# Designing a minibinder against a SpoIIAA-like protein

The target is a SpoIIAA-like protein from Roseisolibacter, or possibly one domain of it. Its site lies mainly on two helices, one carrying A24, A25, L28 and S29, the other L63, D66, H67 and D70. The site offers a nonpolar patch bordered by acidic side chains.

Target sequence: MPISYRIDRPARLIRSTVEGTFTAAEMLSCVSTAVHEANEPGFNIISDHRLIGEPATRDQVELLVDHLTDLRRFVRDARWAVIVAKPASFGMMRMFSVLAERVPLTVRVFMDAAEAEAWARTGEECAAHV

The starting minibinder has 89 residues and meets the site with its first two helices.

Starting sequence: NEPVQKADPQLLRLLIRKLRKAKRKKREGKITPEEYEKAIEFPLQVFAAALQQAKERMKKRPPSTPEEKRLVREFLRLAEKVERLARER

Structure prediction before any mutation:
Amino acid sequence: MPISYRIDRPARLIRSTVEGTFTAAEMLSCVSTAVHEANEPGFNIISDHRLIGEPATRDQVELLVDHLTDLRRFVRDARWAVIVAKPASFGMMRMFSVLAERVPLTVRVFMDAAEAEAWARTGEECAAHV
Amino acid sequence: NEPVQKADPQLLRLLIRKLRKAKRKKREGKITPEEYEKAIEFPLQVFAAALQQAKERMKKRPPSTPEEKRLVREFLRLAEKVERLARER
């Protein structure tokens, strides 16, 4: 399966992994299934795209944002951290974060998994510079 | 990791809404027939993939609980609606 998820209830996180290529149907079904299984507000989302075969397309991202609008009662005030490894995926997920501004959740893109985890769990931003 | 395999009526409701909106715009003259065909192309591709995946999942793990059976019935009902909208282009 190119997209999978796990509900981490202690952390109040939906943890998703993308590996290889996927269809829009798989992506949208993963999101809707995961938020219905969590079955309450207050969950945040972390998705690991580091092993994605091809970047998400603009059409896929736009359809995902429409889908999230329909799911707004589940994702209201949620944080969605996206972990990427490749420049093309970073660019596309930045577009996702901008398009998602019309949905009541916040999307941020990370290269560093630990920073993504910290922000998704708490909203804590890493201090600038080492 | 949990597989993403459930028949998803919510997805089909989204697709129906997008198809109806495009058809309305064409009927109102806001888009050309060519723009209409392009606008419905991706939603129909998503529908075809969703239907195929739902069929494959039901073959591997047939619905067994009342809730699973209800979701499958609703999904199939909506799938018929998508197919009707596609034929009425």

No experiment supports what follows: the structures and binding outcomes are all computed predictions. Each variant is made from the best design so far, called the parent, and compared with it. Substitutions always refer to the binder.

1. Binder Q53, in helix 2, hydrogen-bonds to target E26. Imagine a variant that differs from the parent only by Q53→M: how would its predicted affinity compare? It is higher, and this variant becomes the parent. Methionine gives up the hydrogen bond but rests against both A25 and E26 of the target. A hydrogen bond near solvent is often worth little, because water can supply the same bond, so covering the target's A25 with a flexible nonpolar chain is probably a profitable trade.

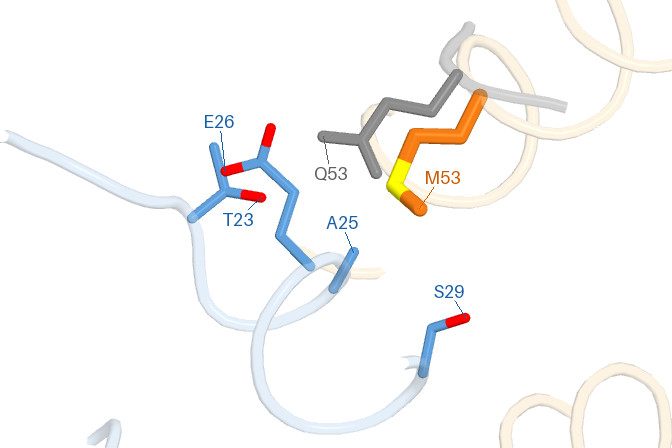
Q53→M beside target T23, A25, E26 and S29, with the old side chain in gray, the new one in orange and target residues in blue. Only one of the repeated predictions is pictured each time, with dashes for its possible hydrogen bonds; the text follows the consensus of the predictions, so the two can differ.

2. Binder L14, in helix 1, lies against target L63, D66 and H67, while R57, in helix 2, only grazes target S29. Is L14→K/R57→L predicted to improve on the parent? No, it is a large step backward, and the variant has no reliable placement on the target. Lysine might seem a good partner for the target's D66, but it replaces a leucine that covers nonpolar surface, and burying a charge is costly. Position 14 is the likelier cause, although the two substitutions are not separated.

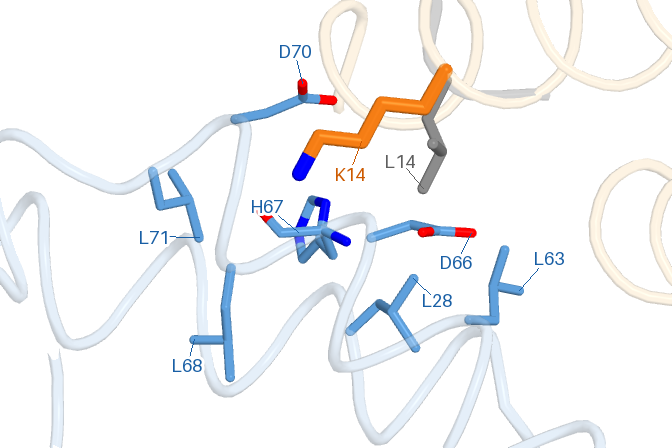
L14→K, laid onto the parent's pose, with target L28, L63, D66, H67, L68, D70 and L71.

3. Binder L11, in helix 1, contacts target L28, and F42, in helix 2, sits against target A24, D59, Q60 and L63. Is L11→M/F42→R predicted to be the better binder? No, it is predicted to be far worse, with no convincing bound arrangement. Methionine is a fairly mild replacement for leucine, so suspicion falls mainly on the arginine. Even with the target's D59 nearby, a charged side chain is probably a poor stand-in for a ring that covers the target's A24 and L63.

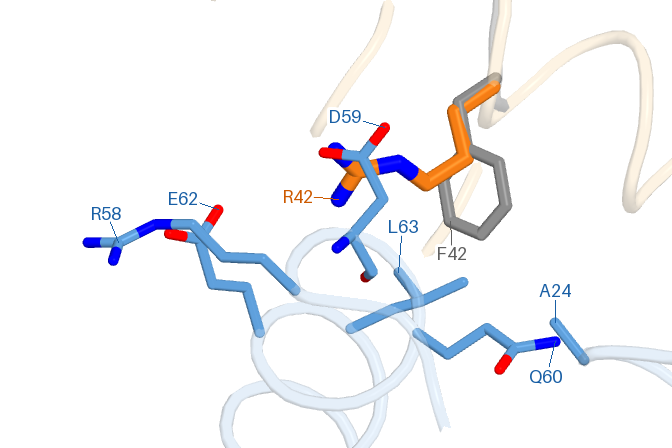
F42→R, laid onto the parent's pose, with target A24, R58, D59, Q60, E62 and L63.

4. Binder F42 spans target A24, D59, Q60 and L63, while A50, farther along helix 2, just brushes target A25. If you tried F42→A/A50→R, what would you anticipate for binding? The prediction is a steep decline, and the complex cannot be modelled with confidence. Alanine removes the ring and presumably leaves a gap between the two target helices. Arginine at binder position 50 may also crowd the target's A25, so either substitution or both could be responsible.

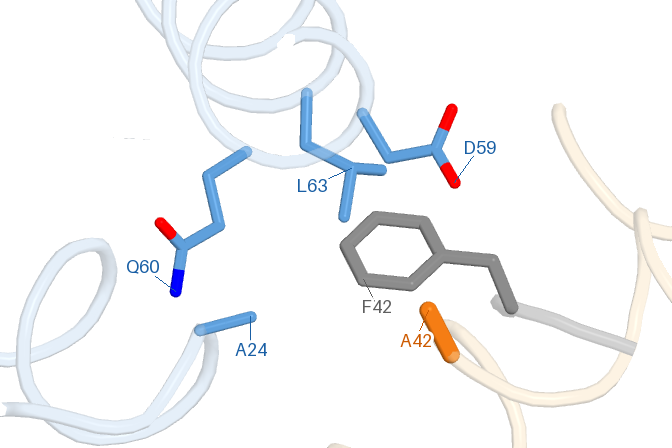
F42→A with target A24, D59, Q60 and L63.

5. Binder V46, one turn along helix 2 from F42, nestles against target A24, A25 and L63. Does V46→Y leave the modelled binding better or worse than the parent's? It is far worse, and no dependable pose emerges. Here a single substitution accounts for the result. The target's small alanines let the binder helix approach closely, and a tyrosine ring with its polar hydroxyl probably cannot fit the space that valine fills.

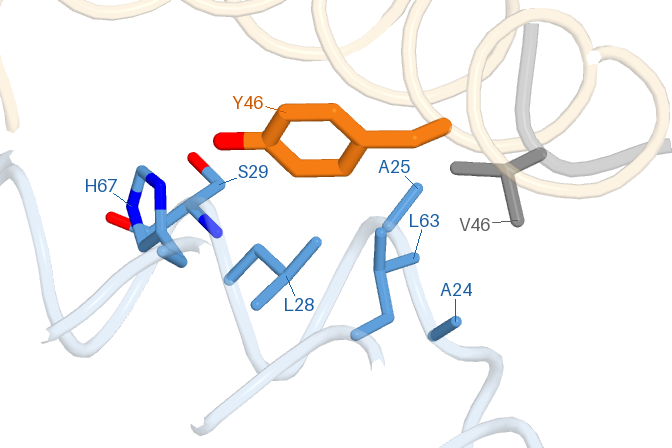
V46→Y with target A24, A25, L28, S29, L63 and H67.

6. Binder L11 touches target L28, and A49, in helix 2, has only glancing contact with target T23 and A25. Is L11→V/A49→V predicted to bind more strongly? Yes, it appears to, and it becomes the parent. Binder V11 keeps the contact with target L28, while V49 now sits firmly against target T23 and A25. The extra methyl groups at position 49 plausibly fill spare room, and the shorter chain at position 11 may ease the fit. The gain belongs to the pair, since neither is tested alone.

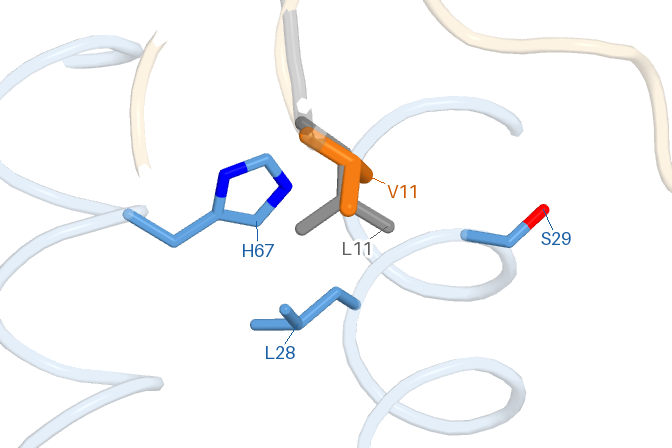
L11→V with target L28, S29 and H67.

7. Binder Q5, early in helix 1, contacts target M1. Farther along, binder K18 leans on target L63 and forms a salt bridge with target D66. How would the predicted affinity of Q5→V/K18→R compare with the parent's? It is roughly unchanged, so the parent stays. Valine still touches target M1, and arginine reproduces the contacts of lysine. Both basic residues offer a hydrocarbon stalk for the target's L63 and a positive tip for its D66, which likely makes them interchangeable here.

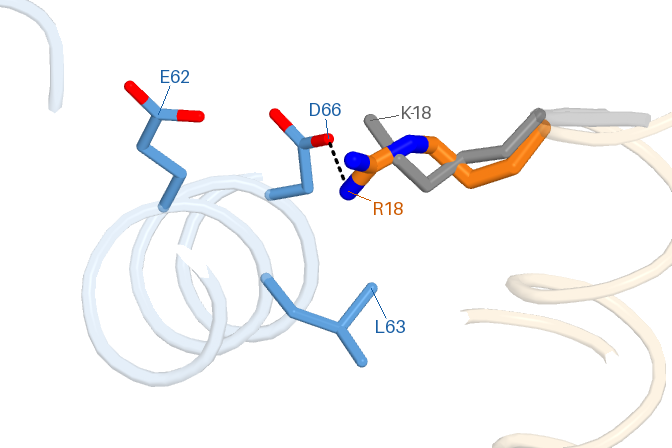
K18→R with target E62, L63 and D66.

8. Binder P3, near the start of helix 1, also touches target M1, and K18 pairs with target D66 while resting on L63. Would P3→D/K18→R be a predicted improvement? No, the two designs come out about equal, and the parent is kept. Aspartate maintains the contact with target M1, and arginine again preserves the salt bridge and the contact with target L63. The target's N-terminal loop is probably exposed and adaptable enough to accept quite different neighbors.

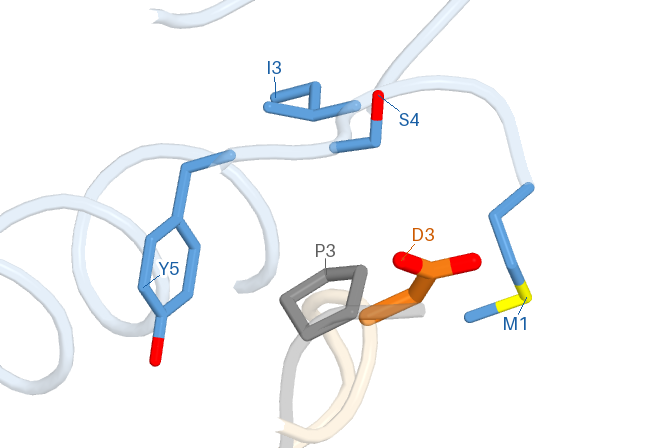
P3→D with target M1, I3, S4 and Y5.

9. In the parent, binder P3 meets target M1, and binder L14 covers target L63, D66 and H67. Is P3→F/L14→A predicted to be the better binder? No, it is predicted to be much worse and finds no well-defined position on the target. Alanine suits a helix but is too short to cover what leucine does. Together with the lysine variant, this suggests that position 14 needs nonpolar bulk, though both tests include a second substitution and the phenylalanine could contribute here.

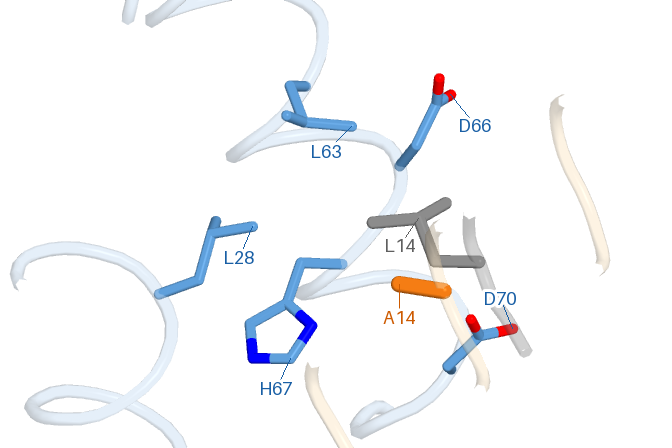
L14→A with target L28, L63, D66, H67 and D70.

10. Binder P3 rests on target M1, and Q10, in helix 1, lies against target H67 and L71. What would you anticipate from P3→A/Q10→D? A large improvement is predicted, and this variant becomes the parent. The pose shifts, so that binder A3 meets target T33, H36 and E37, and binder D10 hydrogen-bonds to target H36. Unchanged binder residues join in: K6 settles against target H36, and A7 against target S32 and T33, while binder D8 loses its hydrogen bond to target S32. The start of helix 1 thus gains a seat along a target helix, plausibly a firmer support than the terminal loop. How the credit divides between the two substitutions is unknown.

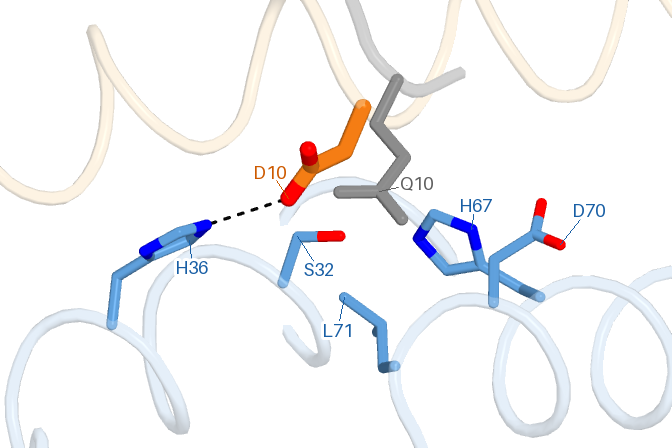
Q10→D with target S32, H36, H67, D70 and L71.

11. Binder K6 now lies against target H36, and binder A50 skims target A25. Does K6→F/A50→V leave predicted binding better or worse? It is worse. Valine makes fuller contact with target A25, but phenylalanine finds no stable partner. Binder A3 loses target H36 and E37, and binder A7 loses target S32. Although binder Q5 picks up target T33 and binder D8 regains its hydrogen bond to target S32, these gains apparently do not repay the loosening around the target's H36.

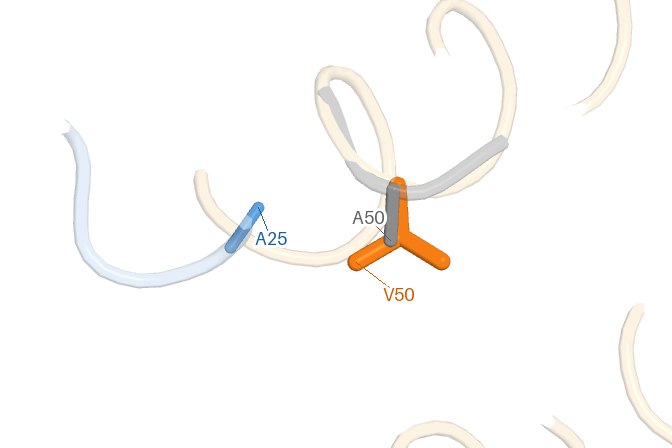
A50→V with target A25.

12. Consider binder K6 by itself, with its contact to target H36. Is K6→F alone predicted to bind more strongly than the parent? No, it appears to bind far more weakly. The ring again has no lasting contact, binder A3 and A7 suffer the same losses, and binder D8 returns to target S32. This substitution is therefore enough to disturb the start of helix 1. Lysine's flexible chain may lie along the histidine in a way that a rigid ring cannot. The milder decline of the previous variant hints that A50→V offsets some of the damage.

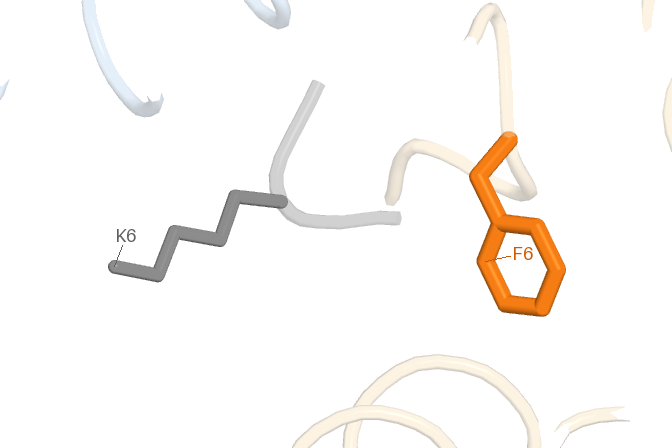
K6→F, with the parent laid onto the new pose and no target residue near enough to draw.

13. Binder K18 contacts target L63 and forms a salt bridge with target D66, while binder F42 covers target A24, D59, Q60 and L63. How would K18→G/F42→L compare in predicted affinity? It is much lower, and the binder takes a different pose. Glycine makes no steady contact, so the salt bridge is gone. Leucine touches target A24, A25, L28 and L63 but no longer D59 or Q60. The lost charge pair, glycine's tendency to weaken a helix and the missing ring could all contribute.

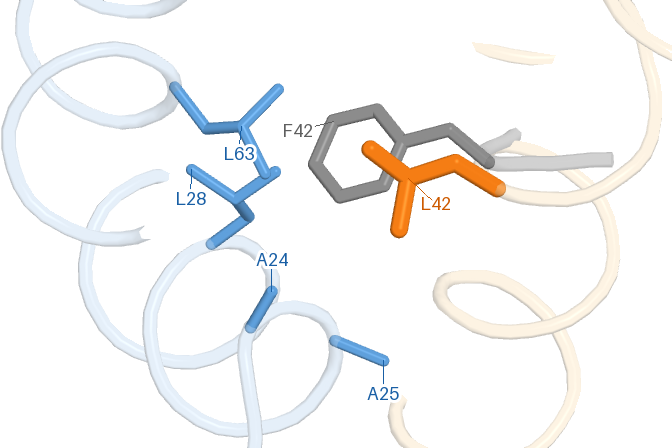
F42→L, with the parent laid onto the new pose, beside target A24, A25, L28 and L63.

14. Binder V4, in helix 1, lightly touches target S29 and T33, and binder K6 contacts target H36. Is V4→P/K6→F predicted to be an improvement? No, it is a step backward. The pose shifts, with proline only brushing target S29, C30 and T33 and phenylalanine left without a steady partner. Binder A3 again parts from target H36 and E37, and binder A7 from target S32, which bonds to binder D8 instead. This repeats the pattern of K6→F alone, and the contacts do not explain why the decline is smaller with proline.

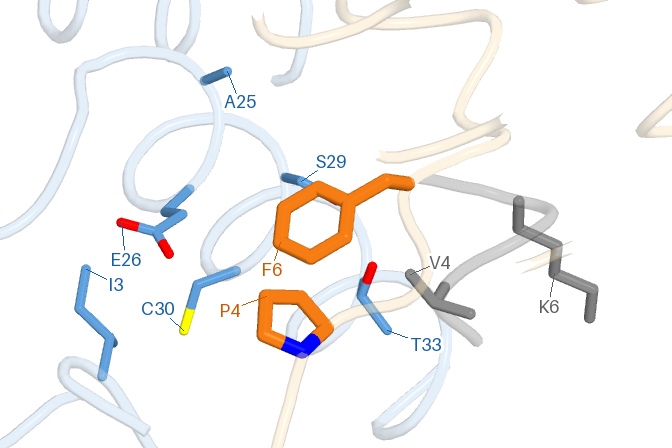
V4→P/K6→F, with the parent laid onto the new pose, beside target I3, A25, E26, S29, C30 and T33.

15. Binder V11 sits against target L28. Is V11→E predicted to be the better binder? No, it is predicted to be far worse, with no trustworthy docking arrangement. Leucine and valine both serve at this position in the models, which suggests some freedom in size among nonpolar residues. Glutamate would instead press a negative charge against the target's leucine, probably shedding water without gaining a charged partner.

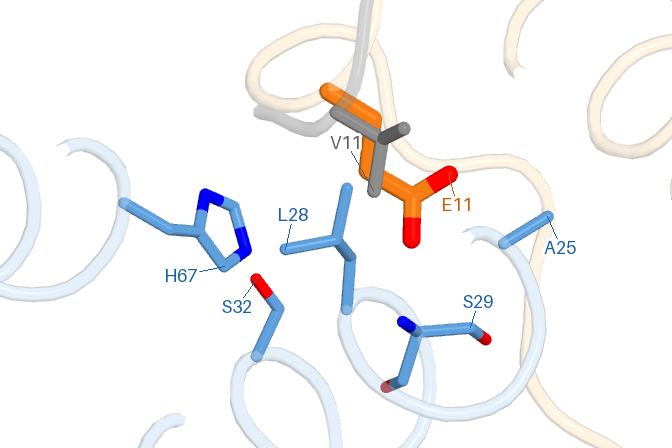
V11→E, laid onto the parent's pose, with target A25, L28, S29, S32 and H67.

16. Binder N1, in the terminal loop, has no consistent contact with the target, and D8, in helix 1, only grazes target S29. What would you anticipate from N1→S/D8→F? Essentially no change in binding is predicted, and the parent stays. Serine remains unengaged, and phenylalanine grazes target S29 much as aspartate does. Both positions seem peripheral in this pose, and a large nonpolar side chain is unlikely to help where it buries so little surface.

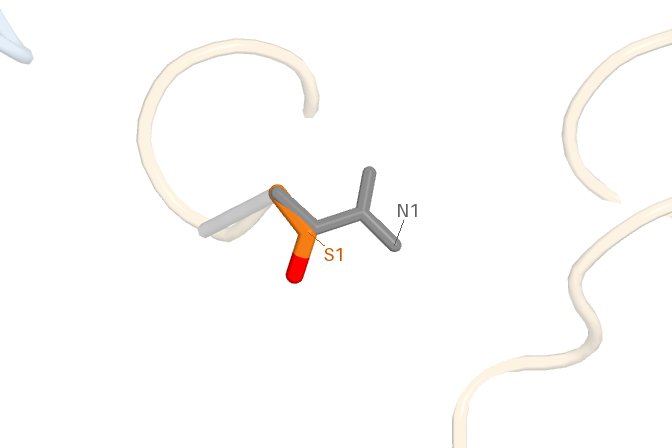
N1→S, with no target residue near enough to draw.

17. Binder K6 rests on target H36, and binder V49 on target A25. Does K6→F/V49→G leave the modelled binding better or worse? It is far worse. Glycine retains only a faint contact with target A25, and phenylalanine has no steady one. As before, binder A3 loses target H36 and E37, binder A7 loses target S32, and binder D8 bonds to that serine. Glycine probably costs packing and helix stability, but K6→F alone already brings a large predicted decline, so the share due to V49→G is unclear.

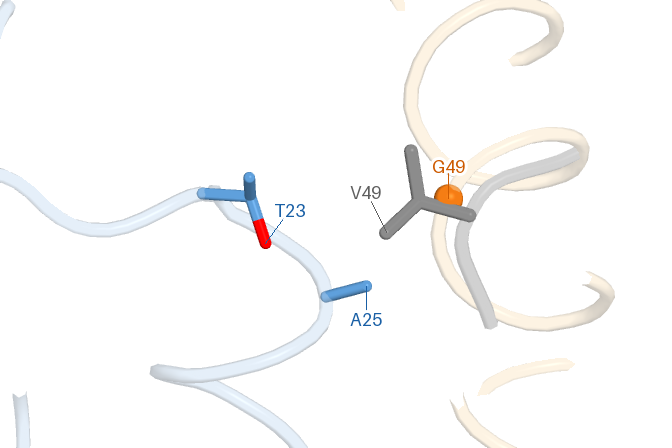
V49→G with target T23 and A25.

The best design overall is variant 10, which carries P3→A/Q10→D/L11→V/A49→V/Q53→M. It is predicted to bind far better than the starting design, and its interface is modelled with confidence.

Final sequence: NEAVQKADPDVLRLLIRKLRKAKRKKREGKITPEEYEKAIEFPLQVFAVALQMAKERMKKRPPSTPEEKRLVREFLRLAEKVERLARER

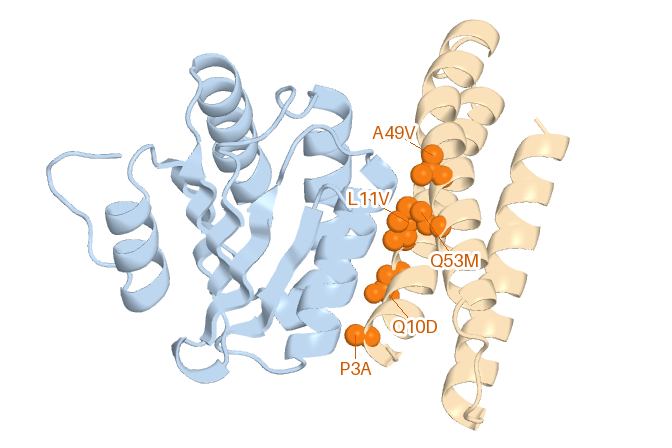
The final complex, with the target in pale blue, the binder in pale orange and the side chains that differ from the start as orange spheres.

The predictions favor a closely fitted nonpolar core over the target's A24, A25, L28 and L63. On the binder, that means a small nonpolar residue such as valine at 11, leucine at 14, phenylalanine at 42 and a compact valine at 46. Binder V49 and M53 extend the cover over the target's A25. The evidence for positions 14, 42 and 49 comes only from paired substitutions.

Around that core, the models favor positive side chains facing the target's acids: lysine or arginine at binder position 18 for target D66, and the unvaried binder R17 for target D70. They also favor seating the start of helix 1 along the target's S32, T33, H36 and E37, with small alanines at binder positions 3 and 7, lysine at 6 and a hydrogen-bonding aspartate at 10. Binder positions 1 and 8 appear tolerant in this pose.

The clearest things to avoid, each predicted to weaken binding sharply on its own, are phenylalanine at 6, glutamate at 11 and tyrosine at 46. With less certainty, the predictions also argue against charging or shrinking positions 14 and 42, and against glycine at 18 or 49.